A lysine on one strand of YmxH, an uncharacterized protein from Bacillus subtilis, offers a binder two kinds of chemistry: a hydrocarbon stem for rings to lie against and a charged tip for an acid to pair with. The starting design, a 121-residue nanobody, meets it with both aromatic and acidic side chains.

Target sequence: MRLSELSGKEIVDIKRAERLGVLGQTDLEINEQDGQITALLIPTVKWFGLRKQGHDIRVPWHHIQKIGSDMIILDVPEEMPPRQE

Starting nanobody: QVQLQESGGGLVQPGGSLRLSCAASGFTGSIYLDYWVRQAPEKGLEWVSTITVRGGTIYYKESVKGRFTVSRDNAKNTLYLQMNSLKPEDAAQYYCATLEEDPSDSFRFYRGQGTQVTVSS

Here is the predicted structure of the unmutated complex.
């Protein structure tokens, strides 16, 4: 699959039983020494009540549990703020 | 139709135990993840535990580790939460939630109606 095809999928955290929002444009972190992809970079957006943090959310590549046709299942870092009303 | 039915809630004293059950039926796909979450009055949903159905990997919220045990009977599609050494802060409506994967790699998310756990002296 192409990186652009992640756009539009809903995000589900393996450690939260709720939908976190819809994935927008993303970027990759690449190790320049060996060319390996190390993380998915998600621009800070309002994720179903989450507030912008002023920088990209970094999801280590091995924290992607499953990429489905309509959802991406992640182990999201605990630094993400709780859902706001 | 998909149904998740929680049971086993009730009133217990601090230090007491309860065992919650969540019976799942009506799925046409495979259960990928099962969760326990809880909600105290005037608070948001709080994650308690996750069990992966395929790998059997179990995750717990730190504050319940060692006191709560999640398990699953895959033949009956029933999820359990054994809660020991209950504290007043564990009082909440407890929900099971399920992530279903269908054969087309589409996922559906379900949550039950919940069962009330009350901890008081």
């Amino acid at each position: 699959m192409r990186l652009s095809e992640l756009s539009g999928k809903e995000i589900v955290d393996i450690k939260r039983a709720e939908r976190l929002g819809v994935l927008g444009q993303t970027d990759l972190e690449i190790n320049e020494q060996d060319g390996q992809i190390t993380a998915l970079l998600i621009p800070t957006v309002k994720w179903f009540g989450l507030r912008k943090q002023g920088h990209d959310i970094r999801v280590p590549w091995h924290h992607i549990q499953k990429i489905g046709s309509d959802m991406i299942i992640l182990d999201v870092p605990e630094e993400m703020p709780p859902r706001q009303e | 139709q998909v149904q998740l039915q929680e049971s086993g809630g009730g009133l217990v004293q601090p230090g007491g135990s309860l065992r919650l059950s969540c019976a799942a039926s009506g799925f046409t796909g495979s259960i990928y993840l099962d969760y326990w979450v809880r909600q105290a009055p005037e608070k948001g949903l709080e994650w308690v535990s996750t069990i992966t159905v395929r790998g059997g990997t179990i995750y717990y919220k730190e504050s319940v580790k060692g006191r709560f045990t999640v398990s699953r009977d895959n033949a009956k599609n029933t999820l359990y939460l054994q809660m020991n050494s209950l504290k007043p802060e564990d009082a909440a409506q407890y929900y099971c939630a399920t992530l279903e994967e269908d054969p087309s790699d589409s996922f559906r998310f379900y949550r039950g109606q919940g069962t009330q756990v009350t901890v008081s002296s």

All structures and changes in binding described here are computed, and none has been checked by measurement. Residues are numbered sequentially along each chain, not by an antibody scheme.

The lysine, K66, sits with target residues M71 and I73 beside the G68–D70 loop, and the nanobody reaches this patch with CDR1 and CDR3. A second target stretch, around I14 to A17, meets all three CDRs and part of the framework. Each trial mutates the parent sequence, meaning the best nanobody so far.

## Trial 1: Y35→M

Y35, in CDR1, hydrogen-bonds to the backbone of target D13 and rests against I14, R16 and A17. When binding is assessed for Y35→M, the variant is predicted to bind less strongly than the parent sequence. It yields no reliable pose, but methionine plausibly falls short because it has neither the ring nor the hydroxyl.

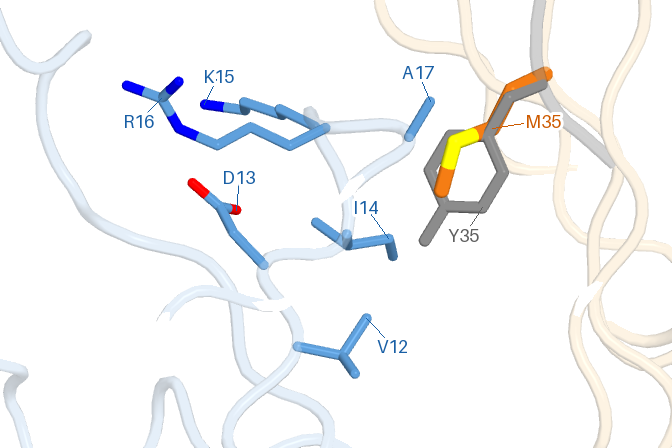
Y35→M, with the old side chain in gray, the new one in orange, and target residues V12 through A17 in blue. The close-ups each come from a single predicted structure, whose polar contacts are dashed; the discussion ignores those that don't recur across predictions.

## Trial 2: Y32→Q and F107→N

Two rings become amides. Y32 in CDR1 touches target K66 and I73, while F107 in CDR3 touches both of these, plus G68 and M71, and has a backbone hydrogen bond to D70. Relative to the parent sequence, the pair is expected to bind worse. The new contacts are uncertain. Polar amides probably suit this greasy patch poorly, though neither mutation can be blamed alone.

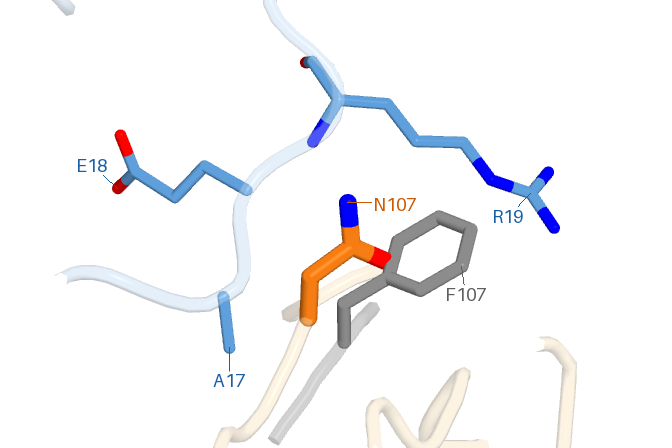
F107→N near target A17, E18 and R19, with the old binder overlaid on the new pose.

## Trial 3: S104→Q

S104, in CDR3, only grazes target S69. Modeling suggests that with S104→Q the binder roughly retains its affinity, and the parent sequence stays. The glutamine cannot be placed with confidence, but so marginal a contact may leave little to lose.

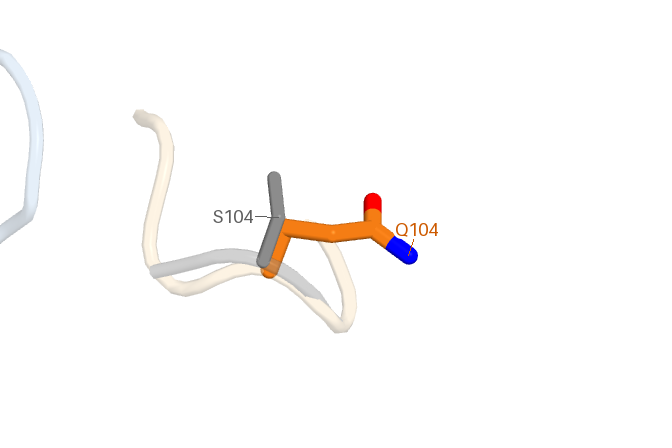
S104→Q, with no target residue near enough to draw.

## Trial 4: Y32→F and F109→D

Y32 lies against target K66 and I73, and F109 in CDR3 against target A17 and E18. Together the substitutions reduce predicted affinity. No dependable structure emerges. Trading a ring for an acid near target E18 could be costly, but this trial does not separate the two mutations.

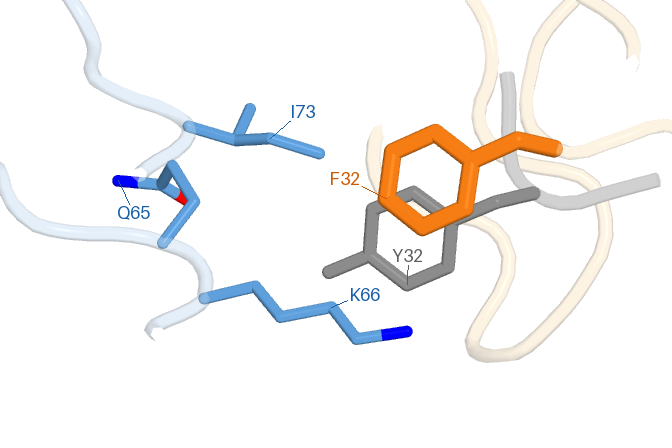
Y32→F beside target Q65, K66 and I73.

## Trial 5: S106→K and F107→W

In CDR3, S106 hydrogen-bonds to target D70, and F107 covers the target patch around M71 and I73. Assessed for binding, the double variant is predicted to hold about as strongly as the parent sequence, and it is not kept. Its pose is unresolved. Tryptophan may stand in for phenylalanine, or the two effects may cancel.

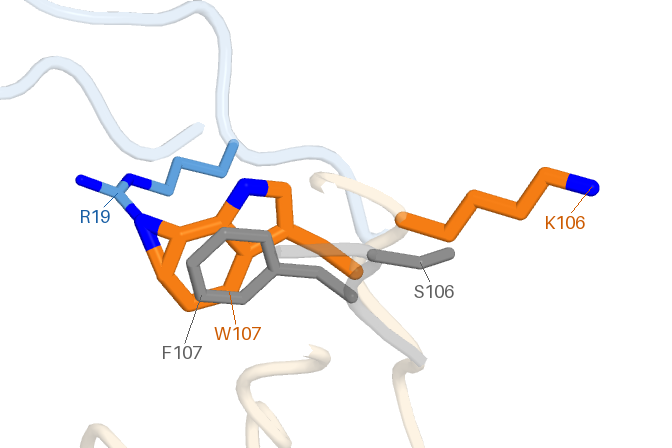
S106→K and F107→W with target R19, the old binder superimposed on the new pose.

## Trial 6: L99→F and S104→D

Both positions are in CDR3, where L99 contacts target I73 and S104 brushes target S69. Compared with the parent sequence, this variant is computed to bind worse. Without a trustworthy pose, two guesses remain: the larger ring may crowd I73, or the new acid may be repelled by target D70.

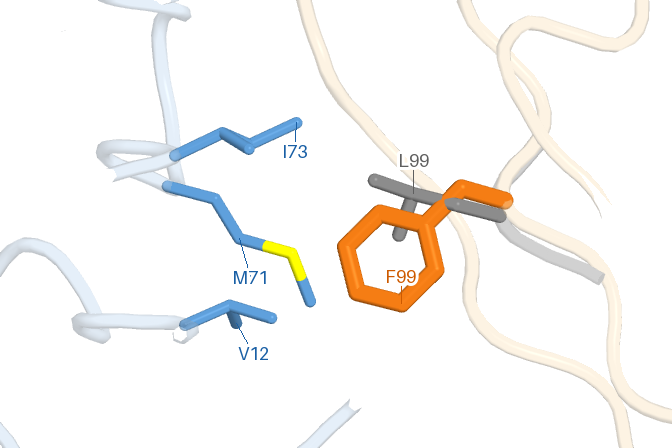
L99→F among target V12, M71 and I73.

## Trial 7: S106→Y

This mutation replaces the CDR3 serine that hydrogen-bonds to target D70. Modeling suggests that the binder gains affinity, and S106→Y enters the parent sequence.

The tyrosine lies against target S69 and D70. The serine's hydrogen bond is gone, and binder D105 loses one of its backbone hydrogen bonds to S69. A broad ring covering the target loop appears to be worth more than these bonds, perhaps because water competes readily for exposed polar groups.

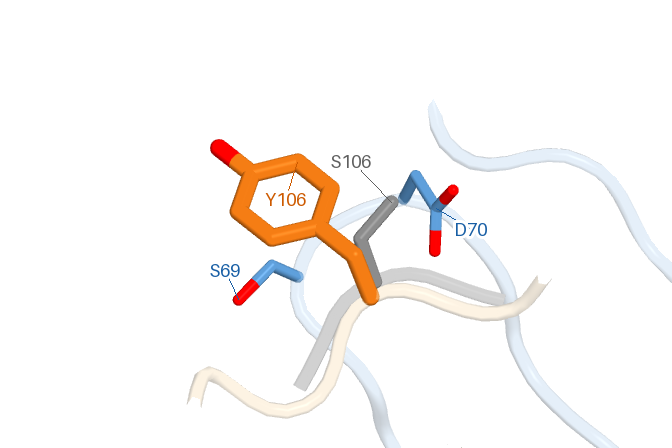
S106→Y next to target S69 and D70.

## Trial 8: Y32→F and T57→R

Y32 rests on target K66 and I73, whereas T57 in CDR2 has no lasting contact with the target. The two substitutions enhance predicted affinity, and both are carried forward.

F32 keeps the same partners, suggesting that the hydroxyl is dispensable, and R57 reaches target Q65 with a hydrogen bond. The gain could come from the more hydrophobic ring, the longer reach of arginine, or both.

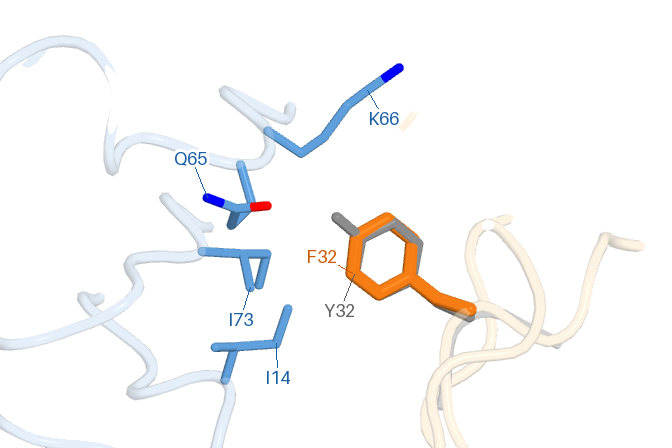
Y32→F with target I14, Q65, K66 and I73.

## Trial 9: F32→E

Glutamate replaces the CDR1 ring that contacts target K66 and I73. In the binding assessment, the variant is predicted to bind far less strongly than the parent sequence. No convincing pose is found. Although an acid could in principle pair with K66, this position seems to need a nonpolar surface against I73 and the lysine's stem.

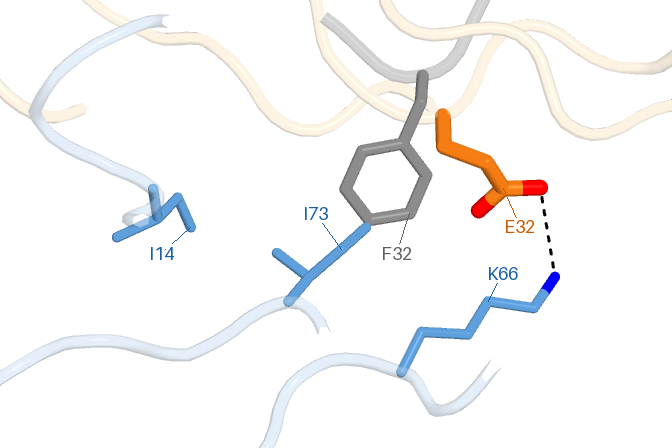
F32→E near target I14, K66 and I73.

## Trial 10: D105→G

D105 in CDR3 forms a salt bridge with target K66 in the starting design, but in the current parent sequence its only contact is a backbone-to-backbone hydrogen bond with target S69. Relative to that parent, D105→G is expected to bind better, and it is adopted.

Glycine keeps the same bond, so the contacts do not explain the gain. It may let the loop bend more comfortably, or it may help by removing a negative charge near target D70.

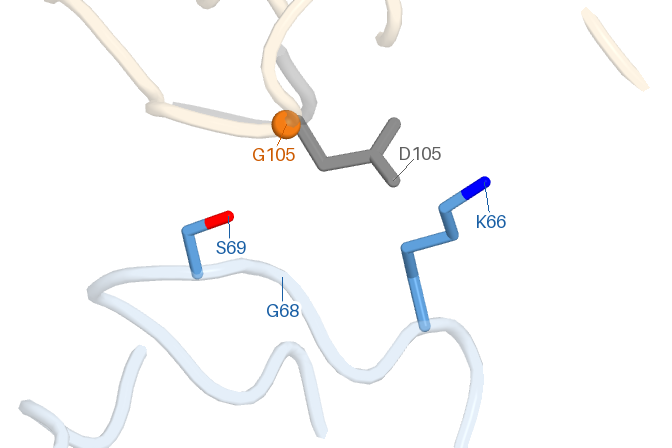
D105→G alongside target K66, G68 and S69.

## Trial 11: S104→Y

S104 now makes a backbone hydrogen bond to target S69. Modeling indicates that with S104→Y the binder loses affinity. The bond survives, and binder T50 even gains a contact with target K15, so the contacts leave the loss unexplained. Since glutamine is about neutral in an earlier parent sequence, the difficulty may be specific to a rigid ring or to the altered loop.

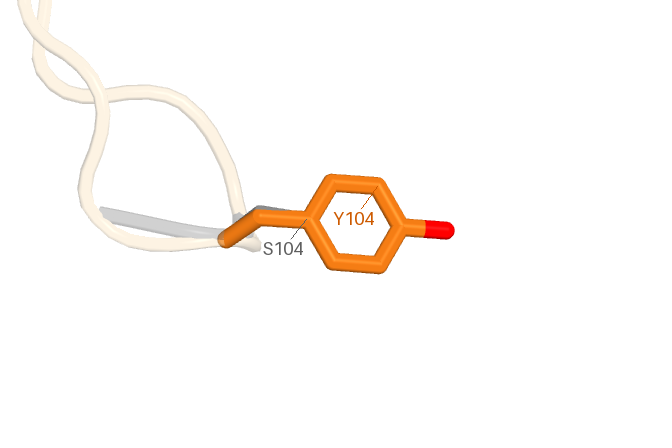
S104→Y, with no target residue within drawing distance.

## Trial 12: T52→I

T52, in CDR2, sits against target I14. The T52→I substitution lowers computed affinity.

Isoleucine still touches I14, but contacts shift elsewhere. Binder F32 gains target Q65, and binder Y35 regains target I14 and its bond to the D13 backbone. Meanwhile binder W47 and T50 lose their hydrogen bonds to the backbone of target K15, and binder F109 leaves target A17. The larger side chain may nudge the nanobody into a poorer register.

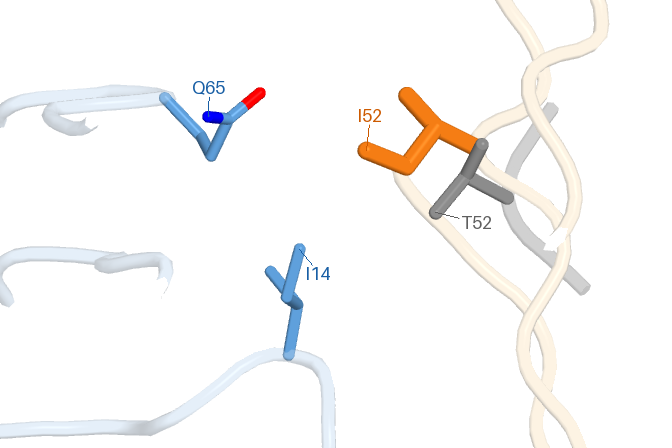
T52→I beside target I14 and Q65.

## Trial 13: Y35→F

In the current parent sequence, Y35 of CDR1 touches only target A17. When the Y35→F variant is assessed, its predicted binding is far weaker. Phenylalanine keeps that contact, so the contacts offer no explanation. Both methionine and phenylalanine lack the hydroxyl, which hints that it matters, perhaps within the nanobody or through the bond to target D13 seen in some models.

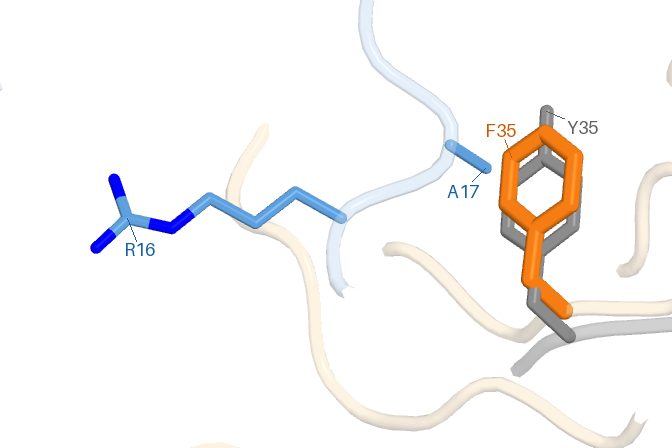
Y35→F with target R16 and A17.

## Trial 14: F107→G

This mutation removes the CDR3 ring that spans target K66, G68, M71 and I73, at a residue that also has a backbone hydrogen bond to D70. Against the parent sequence, F107→G is predicted to bind far worse. The resulting pose is uncertain, but this single change points to the ring as an anchor. Glycine probably leaves the patch uncovered and may also loosen the loop.

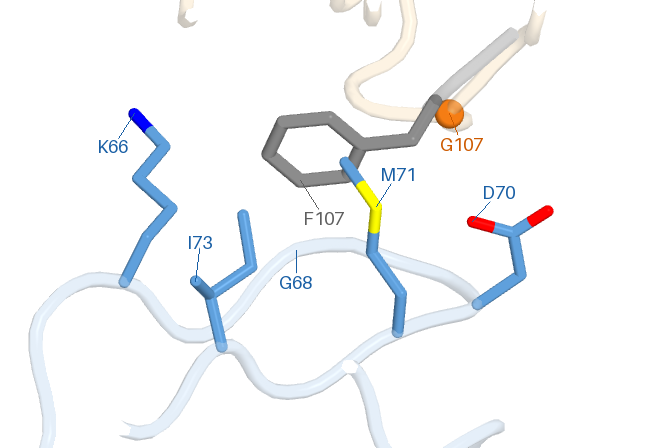
F107→G amid target K66, G68, D70, M71 and I73.

## Trial 15: Y59→D and F107→E

Acids replace Y59 in CDR2, which leans on target K15, and F107, which covers the target patch around M71. Modeling suggests a large loss of affinity. Neither new side chain can be located reliably. Nearby target lysines apparently do not make up for the lost rings, and because removing F107 alone is so costly, the share due to Y59→D is unknown.

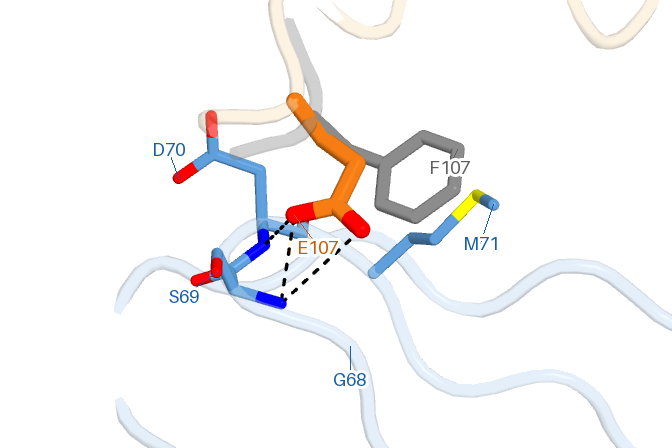
F107→E by target G68, S69, D70 and M71, with the old binder overlaid on the new pose.

## Trial 16: F32→Y and Y106→R

F32 contacts target K66 and I73, and Y106 lies over target S69 and D70. These substitutions sharply reduce predicted affinity.

Y32 keeps the same partners, while R106 touches D70, forms a salt bridge with it and makes a backbone hydrogen bond to S69. Binder G105 gains a backbone bond to S69 as S104 loses one, and binder R57 settles against target Q65. The contacts do not account for so large a loss, and either mutation may contribute. One possibility is that an exposed salt bridge poorly replaces the ring at 106.

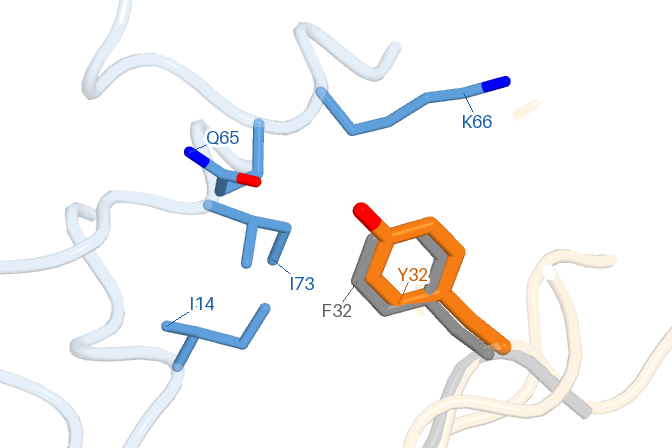
F32→Y near target I14, Q65, K66 and I73.

## The resulting design

The best design comes from trial 10 and carries Y32→F, T57→R, D105→G and S106→Y. It is predicted to bind far better than the starting nanobody, with moderate confidence in the modeled interface.

Final sequence: QVQLQESGGGLVQPGGSLRLSCAASGFTGSIFLDYWVRQAPEKGLEWVSTITVRGGRIYYKESVKGRFTVSRDNAKNTLYLQMNSLKPEDAAQYYCATLEEDPSGYFRFYRGQGTQVTVSS

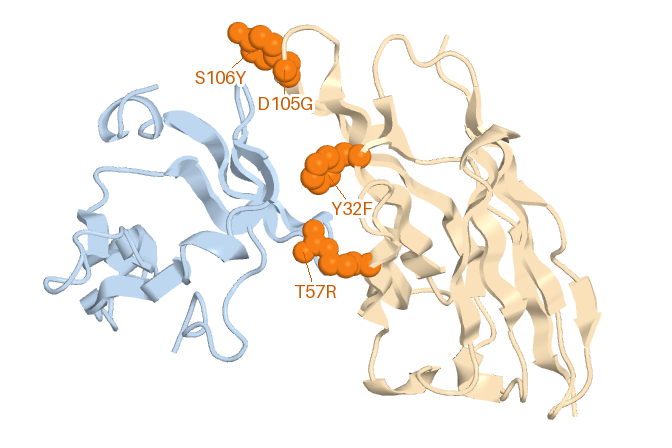
The whole final complex, with the target in pale blue, the binder in pale orange, and side chains that differ from the start as orange spheres.

For this target, the predictions favor aromatic rings at binder positions 32 and 107, over target K66 and I73, with F107 also reaching M71. Along the target's S69–D70 loop they favor tyrosine at 106 and glycine at 105, while serine suffices at 104. Arginine at 57 reaches target Q65, although its benefit is seen only together with F32.

On the other target stretch, the predictions favor tyrosine at binder position 35, hydroxyl included, and threonine over isoleucine at 52. Binder W47 and T50 bond to the backbone of target K15, and L33, Y59 and F109 add packing, though none of these is tested alone.

The predictions argue against stripping the ring from 107, exchanging interface rings for acids because a lysine is nearby, or placing tyrosine at 104. They favor keeping the target's nonpolar surface covered and its backbone hydrogen bonds within reach, and a new salt bridge or an extra contact does not guarantee better predicted binding.